Student: The target is the synovial sarcoma associated ss18 protein from Echinococcus: MSWIIGTGEPPNKFTIGRIMDENDLLLDVINNKLAAGNFVDAASYQMVLQRNLVYLLGLSAQSKSPR

The starting antibody Fv, numbered sequentially along each chain, is: VH: QVQLQETGGGLVQPGGSMKISCVTSGFDFSLRSMSWVRQSPGKGLEWVAEIQDEYDGYTTYYAPSVKGRFTVSRDDSQNMVYLQMNNLRAEDTGIYYCAQVRFLSSSLAYWGQGTTVTVSS VL: DIVLTQTPLTLPVSPGQRATISCRASQSVLKRLYNLLNWYQQKPGQPPKLLVHAGLALASGVPARFSGSGSGTDFTLTIHPVEPEDFATYYCQQSLEYPWTFGGGTKLEIK

In silico complex, binder last:
């Protein structure tokens, strides 16, 4: 699961940067899994990426990010 | 553009001390852990020390070969990381790189060009 | 400490061929979703450059002819086709537990 989502921890100045680092890694892992034909594994990582993206959209709608 | 530049290397006698520095730009330094890695002639790479960012409380870690002799520190207002090296030994000779640590993978995403430390009598 | 053993120490190949470099860890480097195993390329007179992070993921800007594979204890860096600019020394590195450790390196040489 995502590094922060579901923890109840309020966002801070590190939150967006760390989620973006995870997203970059998730994208690279997903691309590798798809190229290798590991579609079930890829789907699991895609779900984590999707939840992270939804979370980031919520933050940008509610607050100014220090990004 | 991410840039890292090490300075302060040189020749030092065994038992001596030296402080090396790394100035950084092109990223938010306060949000990143930083590592020192060294490389000696004929040897491979050896991780030396790390200082974590504010989120992780500026926690420091050291390789067993340098623990108790080396101190890593940072100045987030100047985008600088430092390595104080005491009681130097011949086996500490090498090129010292600073590197930016990526969250989660803890991969060393960007490296400086290195500064050479030579410990010789 | 986690020991990383790279094989071979020297790998002669011709441009256009496939190069396969192995890294074996003394214990699993898998933490949750990610294998904490990274690969670096180093050319003479230059610092190392990150190629692969989390065992499998190409770092930004790395050509698609590089690929990482493996899980747990056994990891492979593959270059296909090998280009003239790929002749360099390659290192694996684990980031599961301190101290971070590197493999001994594999020198890719022109055959």
């Amino acid at each position: 699961m995502s590094w922060i989502i579901g923890t109840g921890e309020p966002p801070n100045k590190f939150t967006i940067g760390r989620i973006m680092d995870e997203n970059d890694l998730l994208l690279d892992v997903i691309n590798n899994k798809l190229a290798a034909g590991n579609f079930v594994d890829a789907a699991s990582y895609q779900m984590v990426l999707q939840r992270n993206l939804v979370y980031l959209l919520g933050l940008s709608a509610q607050s100014k990010s220090p990004r | 553009q991410v840039q890292l530049q090490e300075t302060g290397g040189g020749l030092v006698q065994p038992g001596g001390s030296m402080k090396i520095s790394c100035v950084t730009s092109g990223f938010d330094f306060s949000l990143r852990s930083m590592s020192w890695v060294r490389q000696s002639p004929g040897k491979g790479l050896e991780w030396v020390a790390e200082i974590q960012d504010e989120y992780d409380g500026y926690t420091t870690y050291y390789a067993p070969s340098v623990k108790g002799r080396f101190t890593v520190s940072r100045d987030d207002s100047q985008n600088m990381v430092y390595l104080q090296m005491n009681n130097l030994r011949a086996e500490d000779t090498g090129i010292y790189y600073c590197a930016q640590v990526r969250f989660l993978s803890s991969s060393l995403a960007y490296w400086g060009q290195g500064t050479t430390v030579t410990v010789s009598s | 400490d986690i020991v990383l053993t790279q094989t071979p120490l020297t790998l002669p190949v011709s441009p256009g061929q496939r190069a396969t470099i192995s890294c074996r860890a003394s214990q699993s480097v898998l933490k949750r979703l990610y294998n904490l195993l990274n690969w670096y390329q180093q050319k003479p007179g230059q610092p190392p450059k990150l190629l692969v992070h989390a065992g499998l993921a190409l770092a930004s800007g790395v050509p698609a002819r590089f690929s990482g594979s493996g899980s747990g204890t056994d990891f492979t860096l593959t270059i296909h086709p090998v280009e003239p600019e790929d002749f360099a020394t390659y290192y694996c590195q684990q980031s599961l537990e301190y101290p971070w450790t590197f493999g001994g390196g594999t020198k890719l040489e022109i055959k």

Tutor: Every structure and binding effect here is predicted by computation, not measured.

Student: What does light Val29Leu do?

Tutor: Predicted binding is essentially unchanged. Neither side chain at this CDR-L1 position keeps contact with the target.

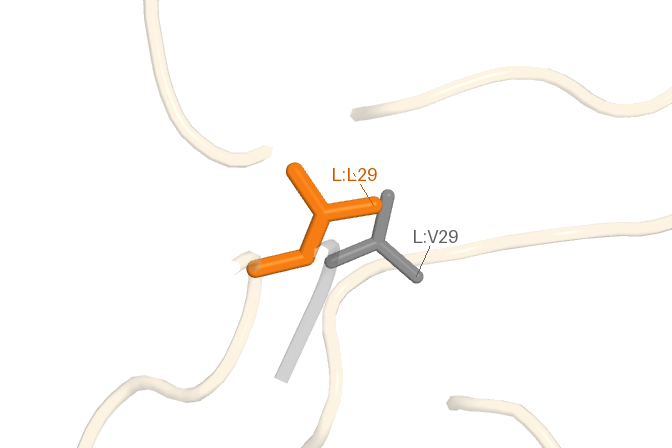
Light Val29Leu, with no target residue nearby; close-ups show old side chains gray, new ones orange and target residues blue. Only one of the repeated predictions is pictured each time, with dashes for its possible hydrogen bonds; the text follows the consensus of the predictions, so the two can differ.

Student: And heavy Tyr55His with light Tyr34Ser?

Tutor: This mutant is predicted to bind more weakly. Heavy Tyr55, in CDR-H2, lies against target Trp3, Asn12, Phe14 and Arg18 and hydrogen-bonds to Glu9. Light Tyr34, in CDR-L1, hydrogen-bonds to target Glu22 and covers Leu25 and Leu26. The mutant cannot be placed reliably, so its contacts are unknown.

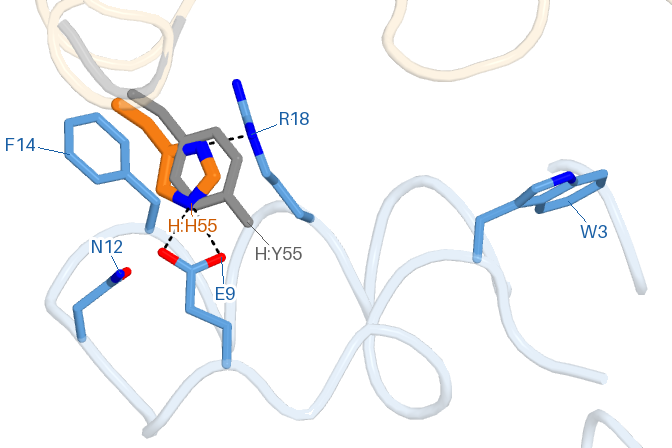
Heavy Tyr55His, with target Trp3, Glu9, Asn12, Phe14 and Arg18.

Student: What about heavy Tyr55Arg with light Arg32Glu?

Tutor: The prediction is about level. Heavy Arg55 forms a salt bridge with target Glu9 but sits near the like-charged Arg18, effects that may offset each other. Light 32 trades a hydrogen bond to the target's Met1 backbone for one to Trp3.

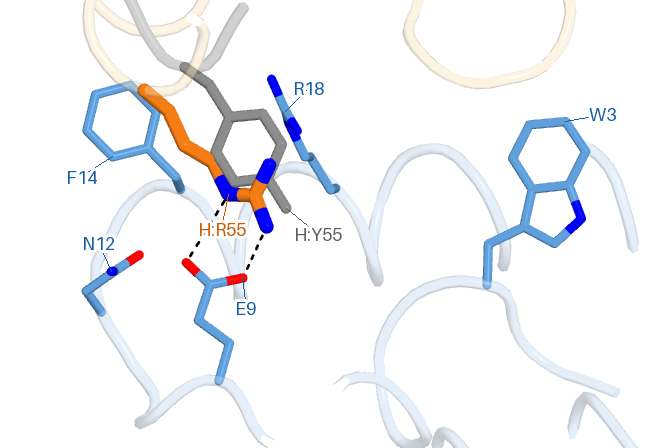
Heavy Tyr55Arg, with target Trp3, Glu9, Asn12, Phe14 and Arg18.

Student: Heavy Leu31Tyr with heavy Ser105Ala?

Tutor: There is no clear predicted change. In CDR-H1, the tyrosine keeps leucine's contact with target Phe14 but loses Lys13. Heavy 105 only grazes target Leu25 either way.

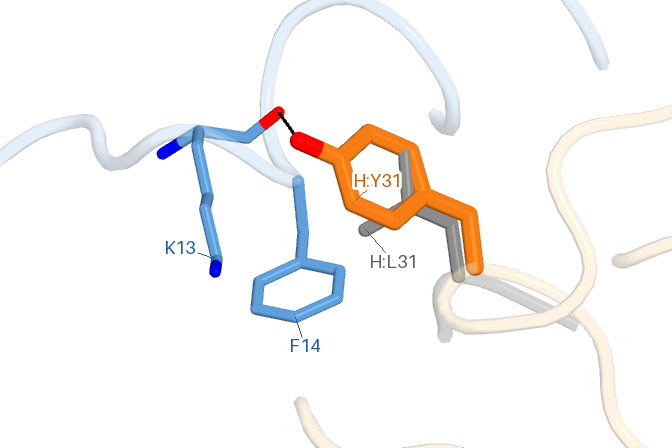
Heavy Leu31Tyr, with target Lys13 and Phe14.

Student: How do heavy Asp53Lys and Asp56Gly fare together?

Tutor: They are predicted to impair binding. Both CDR-H2 aspartates form salt bridges with target Arg18. The mutant's position is uncertain, but removing both negative charges and adding a positive one plausibly disfavors that arginine.

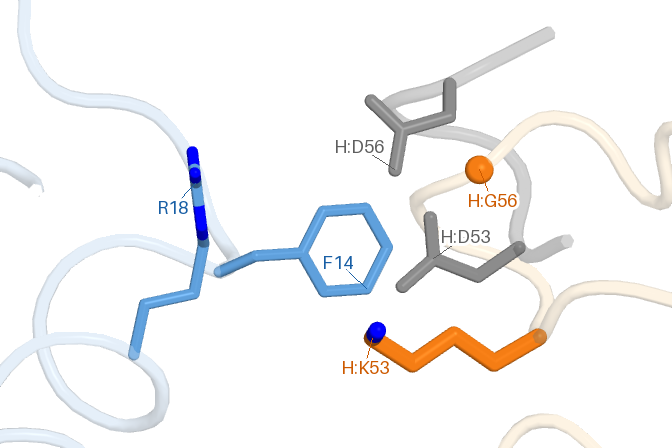
Heavy Asp53Lys and Asp56Gly, with target Phe14 and Arg18.

Student: And heavy Glu54Leu with heavy Arg102Gln?

Tutor: Predicted binding holds steady, although salt bridges vanish between heavy Glu54 and target Lys13, and between heavy Arg102 and target Asp24. Heavy Ser30 gains a hydrogen bond to that lysine, perhaps compensating.

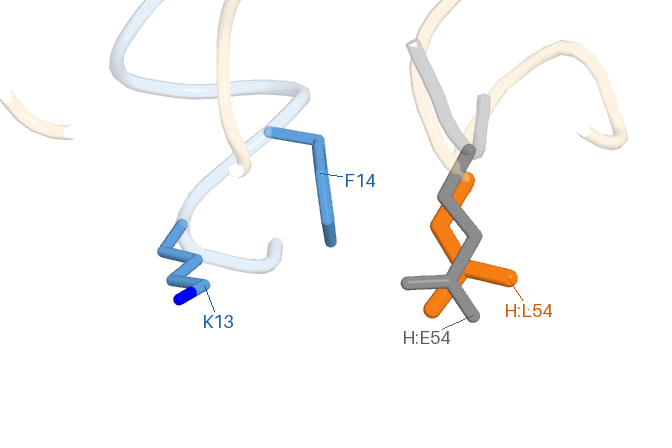
Heavy Glu54Leu, with target Lys13 and Phe14.

Student: Heavy Phe103Leu with light Tyr34Arg?

Tutor: That is a predicted loss. Heavy Phe103, in CDR-H3, rests against target Trp3, Arg18 and Asp21, while light Tyr34 covers target leucines. Losing either ring could matter, but the replacements come together and yield no dependable pose.

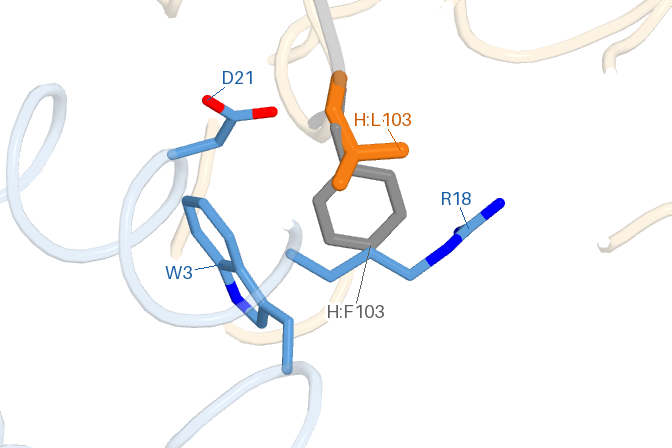
Heavy Phe103Leu, with target Trp3, Arg18 and Asp21.

Student: What happens with heavy Glu54Ala and Tyr55Asp?

Tutor: The mutant roughly ties the running best in the prediction. Heavy Ala54 loses the bridge to target Lys13, while heavy Asp55 bridges to target Arg18, hydrogen-bonds to Asn12 and still touches Phe14. Position 55 apparently can do without a ring.

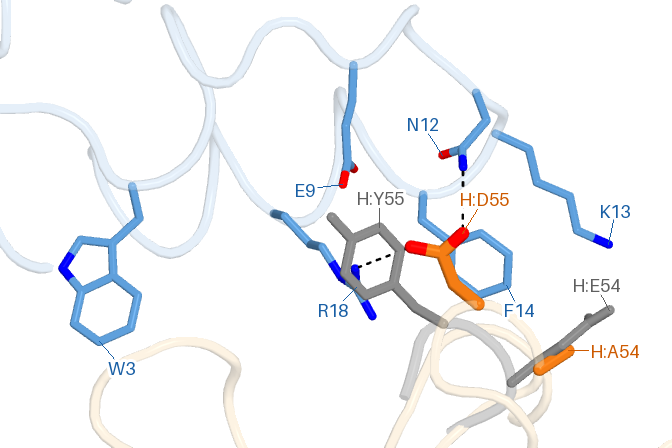
Heavy Tyr55Asp and Glu54Ala, with target Trp3, Glu9, Asn12, Lys13, Phe14 and Arg18.

Student: Light His53Phe with light Ala57Leu?

Tutor: Predicted binding stays similar. Light Phe53, in the framework, still meets target Leu25 but cannot make histidine's hydrogen bond to Asp28. Light Leu57, in CDR-L2, adds target Leu25 to alanine's contacts with Asp28 and Val29, without evident net benefit.

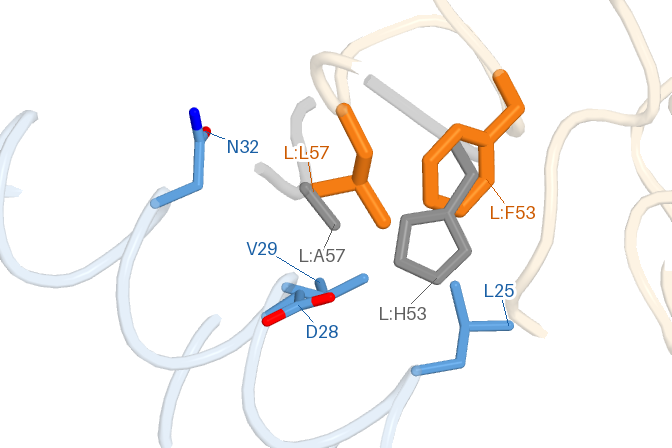
Light Ala57Leu and His53Phe, with target Leu25, Asp28, Val29 and Asn32.

Student: And heavy Arg32Leu with light Tyr34Phe?

Tutor: Neither gain nor loss is predicted. Heavy 32 gives up its salt bridge to target Asp21. Light Phe34 loses the hydrogen bond to target Glu22, yet lies against that residue, Leu25, Leu26 and Val29, suggesting that the ring matters more than the hydroxyl.

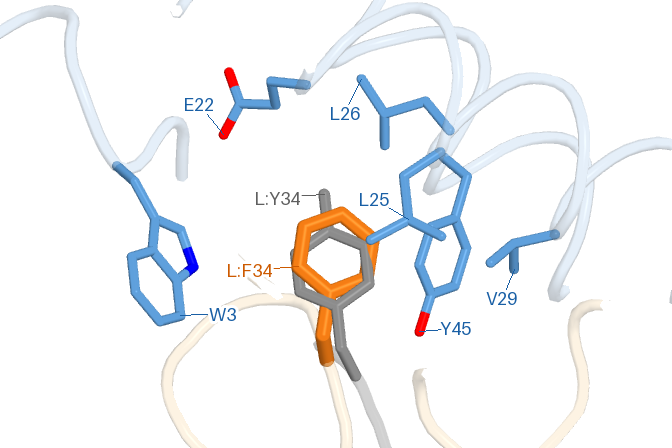
Light Tyr34Phe, with target Trp3, Glu22, Leu25, Leu26, Val29 and Tyr45.

Student: What about heavy Arg32Tyr alone?

Tutor: It is predicted to bind more tightly, and replaces the starting design as the running best. The salt bridge to target Asp21 gives way to a glancing contact, so the contacts do not explain the gain.

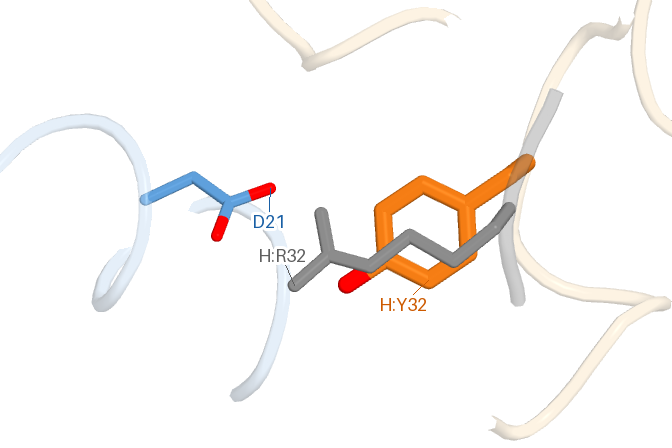
Heavy Arg32Tyr, with target Asp21.

Student: Heavy Leu104Pro with light Leu33Ile?

Tutor: The pair comes out ahead in the prediction, and both carry forward. Heavy Pro104 reaches target Trp3 and Leu25 as well as leucine's partner Glu22, and may stiffen CDR-H3. Light Ile33 keeps a backbone hydrogen bond to target Tyr45 and adds packing against Tyr45 and Val48. Either replacement could be responsible.

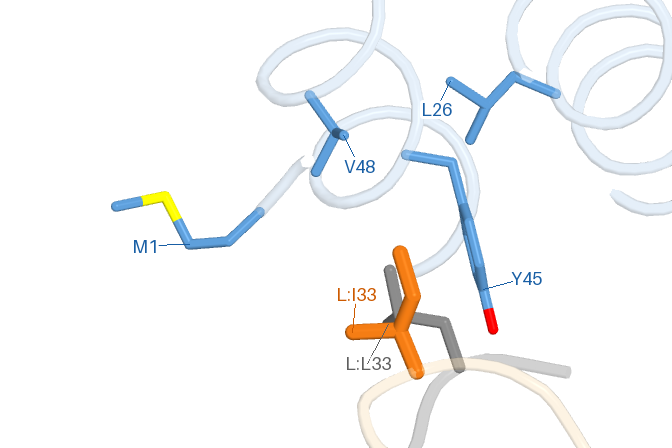
Light Leu33Ile, with target Met1, Leu26, Tyr45 and Val48.

Student: And light Ile33Leu, a reversal, with light Ala57Gly?

Tutor: This is a predicted gain, and the new running best. Light Leu33 keeps isoleucine's contacts, so those do not require isoleucine. Light Gly57 withdraws from target Asp28 and Val29, while light Gly68 gains a backbone hydrogen bond to target Asn32. Removing the methyl group may let the chain settle differently, though that replacement is not isolated.

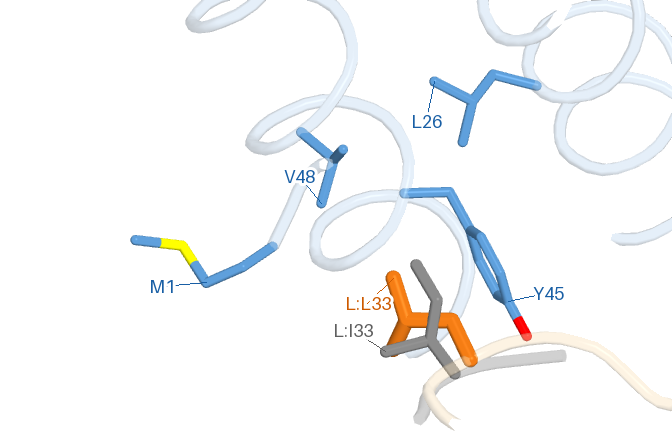
Light Ile33Leu, with target Met1, Leu26, Tyr45 and Val48.

Student: What does light Tyr34Asn do?

Tutor: It is predicted to bind far more weakly. Asparagine touches only target Trp3, abandoning Glu22, Leu25 and Leu26. A small polar side chain probably cannot cover this largely hydrophobic helix surface. That fits the predicted losses in the serine and arginine mutants, and the tolerance of phenylalanine.

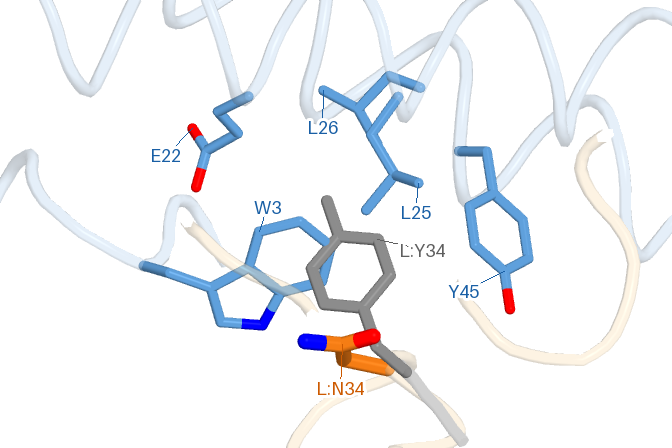
Light Tyr34Asn, with target Trp3, Glu22, Leu25, Leu26 and Tyr45.

Student: Heavy Ser30Glu with light Leu56Val?

Tutor: Together they are predicted to improve binding, and both are kept. At heavy 30, a hydrogen bond to target Lys13 becomes a salt bridge. Light Val56 retains leucine's packing against target Val29 and Asn32, and the backbone hydrogen bond to the latter. The charge pair is a plausible cause, but valine may contribute.

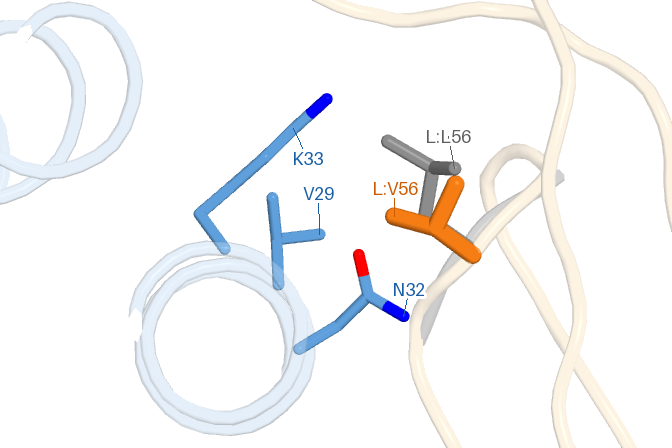
Light Leu56Val, with target Val29, Asn32 and Lys33.

Student: And light Arg32Gly?

Tutor: The prediction hardly moves. In the running best this arginine only brushes target Ser2, so glycine presumably has little to lose.

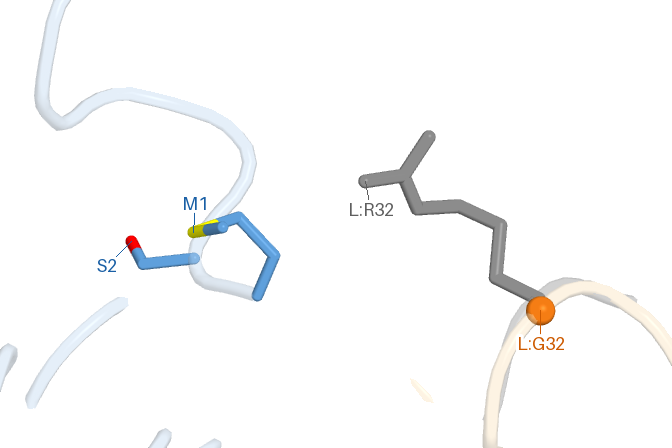
Light Arg32Gly, with target Met1 and Ser2.

Student: What about heavy Arg102Asp?

Tutor: It comes out behind in the prediction. The arginine now bridges to both target Asp21 and Asp24, whereas aspartate holds no contact. Since glutamine was tolerated in an earlier pair, repulsion from those acids may matter beyond the lost bridges.

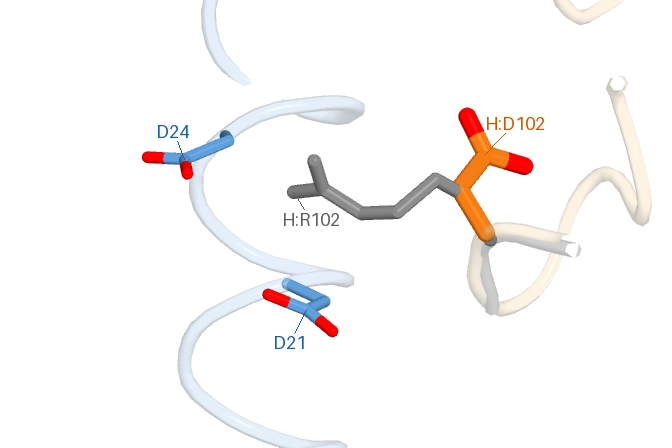
Heavy Arg102Asp, with target Asp21 and Asp24.

Student: Heavy Ala109Leu with light Leu30Phe?

Tutor: Predicted binding is much the same. Neither position has a lasting target contact before or after, and light Val56 loses its backbone hydrogen bond to target Asn32 without apparent cost.

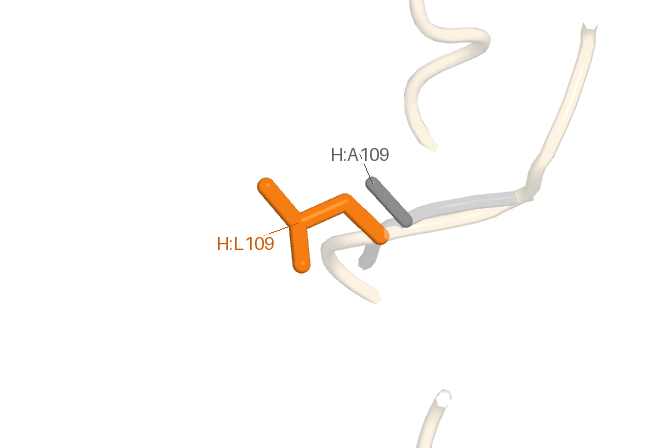
Heavy Ala109Leu, with no target residue close enough to draw.

Student: Which design is best overall?

Tutor: The one carrying heavy Ser30Glu, Arg32Tyr and Leu104Pro, with light Leu56Val and Ala57Gly. It is predicted to bind far more tightly than the start, with a confidently modelled interface in which heavy Tyr32 now hydrogen-bonds to target Asp21.

Its sequence is: VH: QVQLQETGGGLVQPGGSMKISCVTSGFDFELYSMSWVRQSPGKGLEWVAEIQDEYDGYTTYYAPSVKGRFTVSRDDSQNMVYLQMNNLRAEDTGIYYCAQVRFPSSSLAYWGQGTTVTVSS VL: DIVLTQTPLTLPVSPGQRATISCRASQSVLKRLYNLLNWYQQKPGQPPKLLVHAGVGLASGVPARFSGSGSGTDFTLTIHPVEPEDFATYYCQQSLEYPWTFGGGTKLEIK

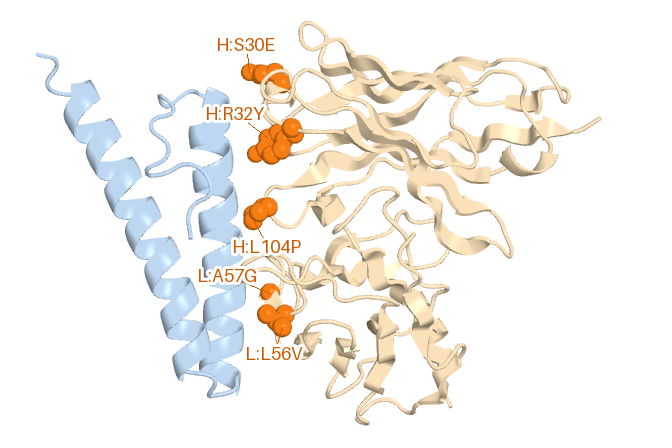
The final complex, target pale blue and binder pale orange, with side chains that differ from the start as orange spheres.

Student: So what does this target want from a binder?

Tutor: The predictions favor an aromatic ring at light 34 over target Leu25 and Leu26, and tyrosine at heavy 32 beside target Asp21. They also favor matched charges: acids at heavy 53 and 56 for target Arg18, glutamate at heavy 30 for target Lys13, and arginine at heavy 102 for target Asp21 and Asp24.

The favored design keeps heavy Phe103 against target Trp3 and Arg18, with compact heavy Pro104, light Val56 and light Gly57 nearby along the target helix. Evidence for these, and for the acids, comes only from paired replacements. Heavy 54 and 55 and light 32 appear more flexible in what they accept.

The predictions argue against small polar residues at light 34, an acid at heavy 102, and stripping away the negative charge around target Arg18.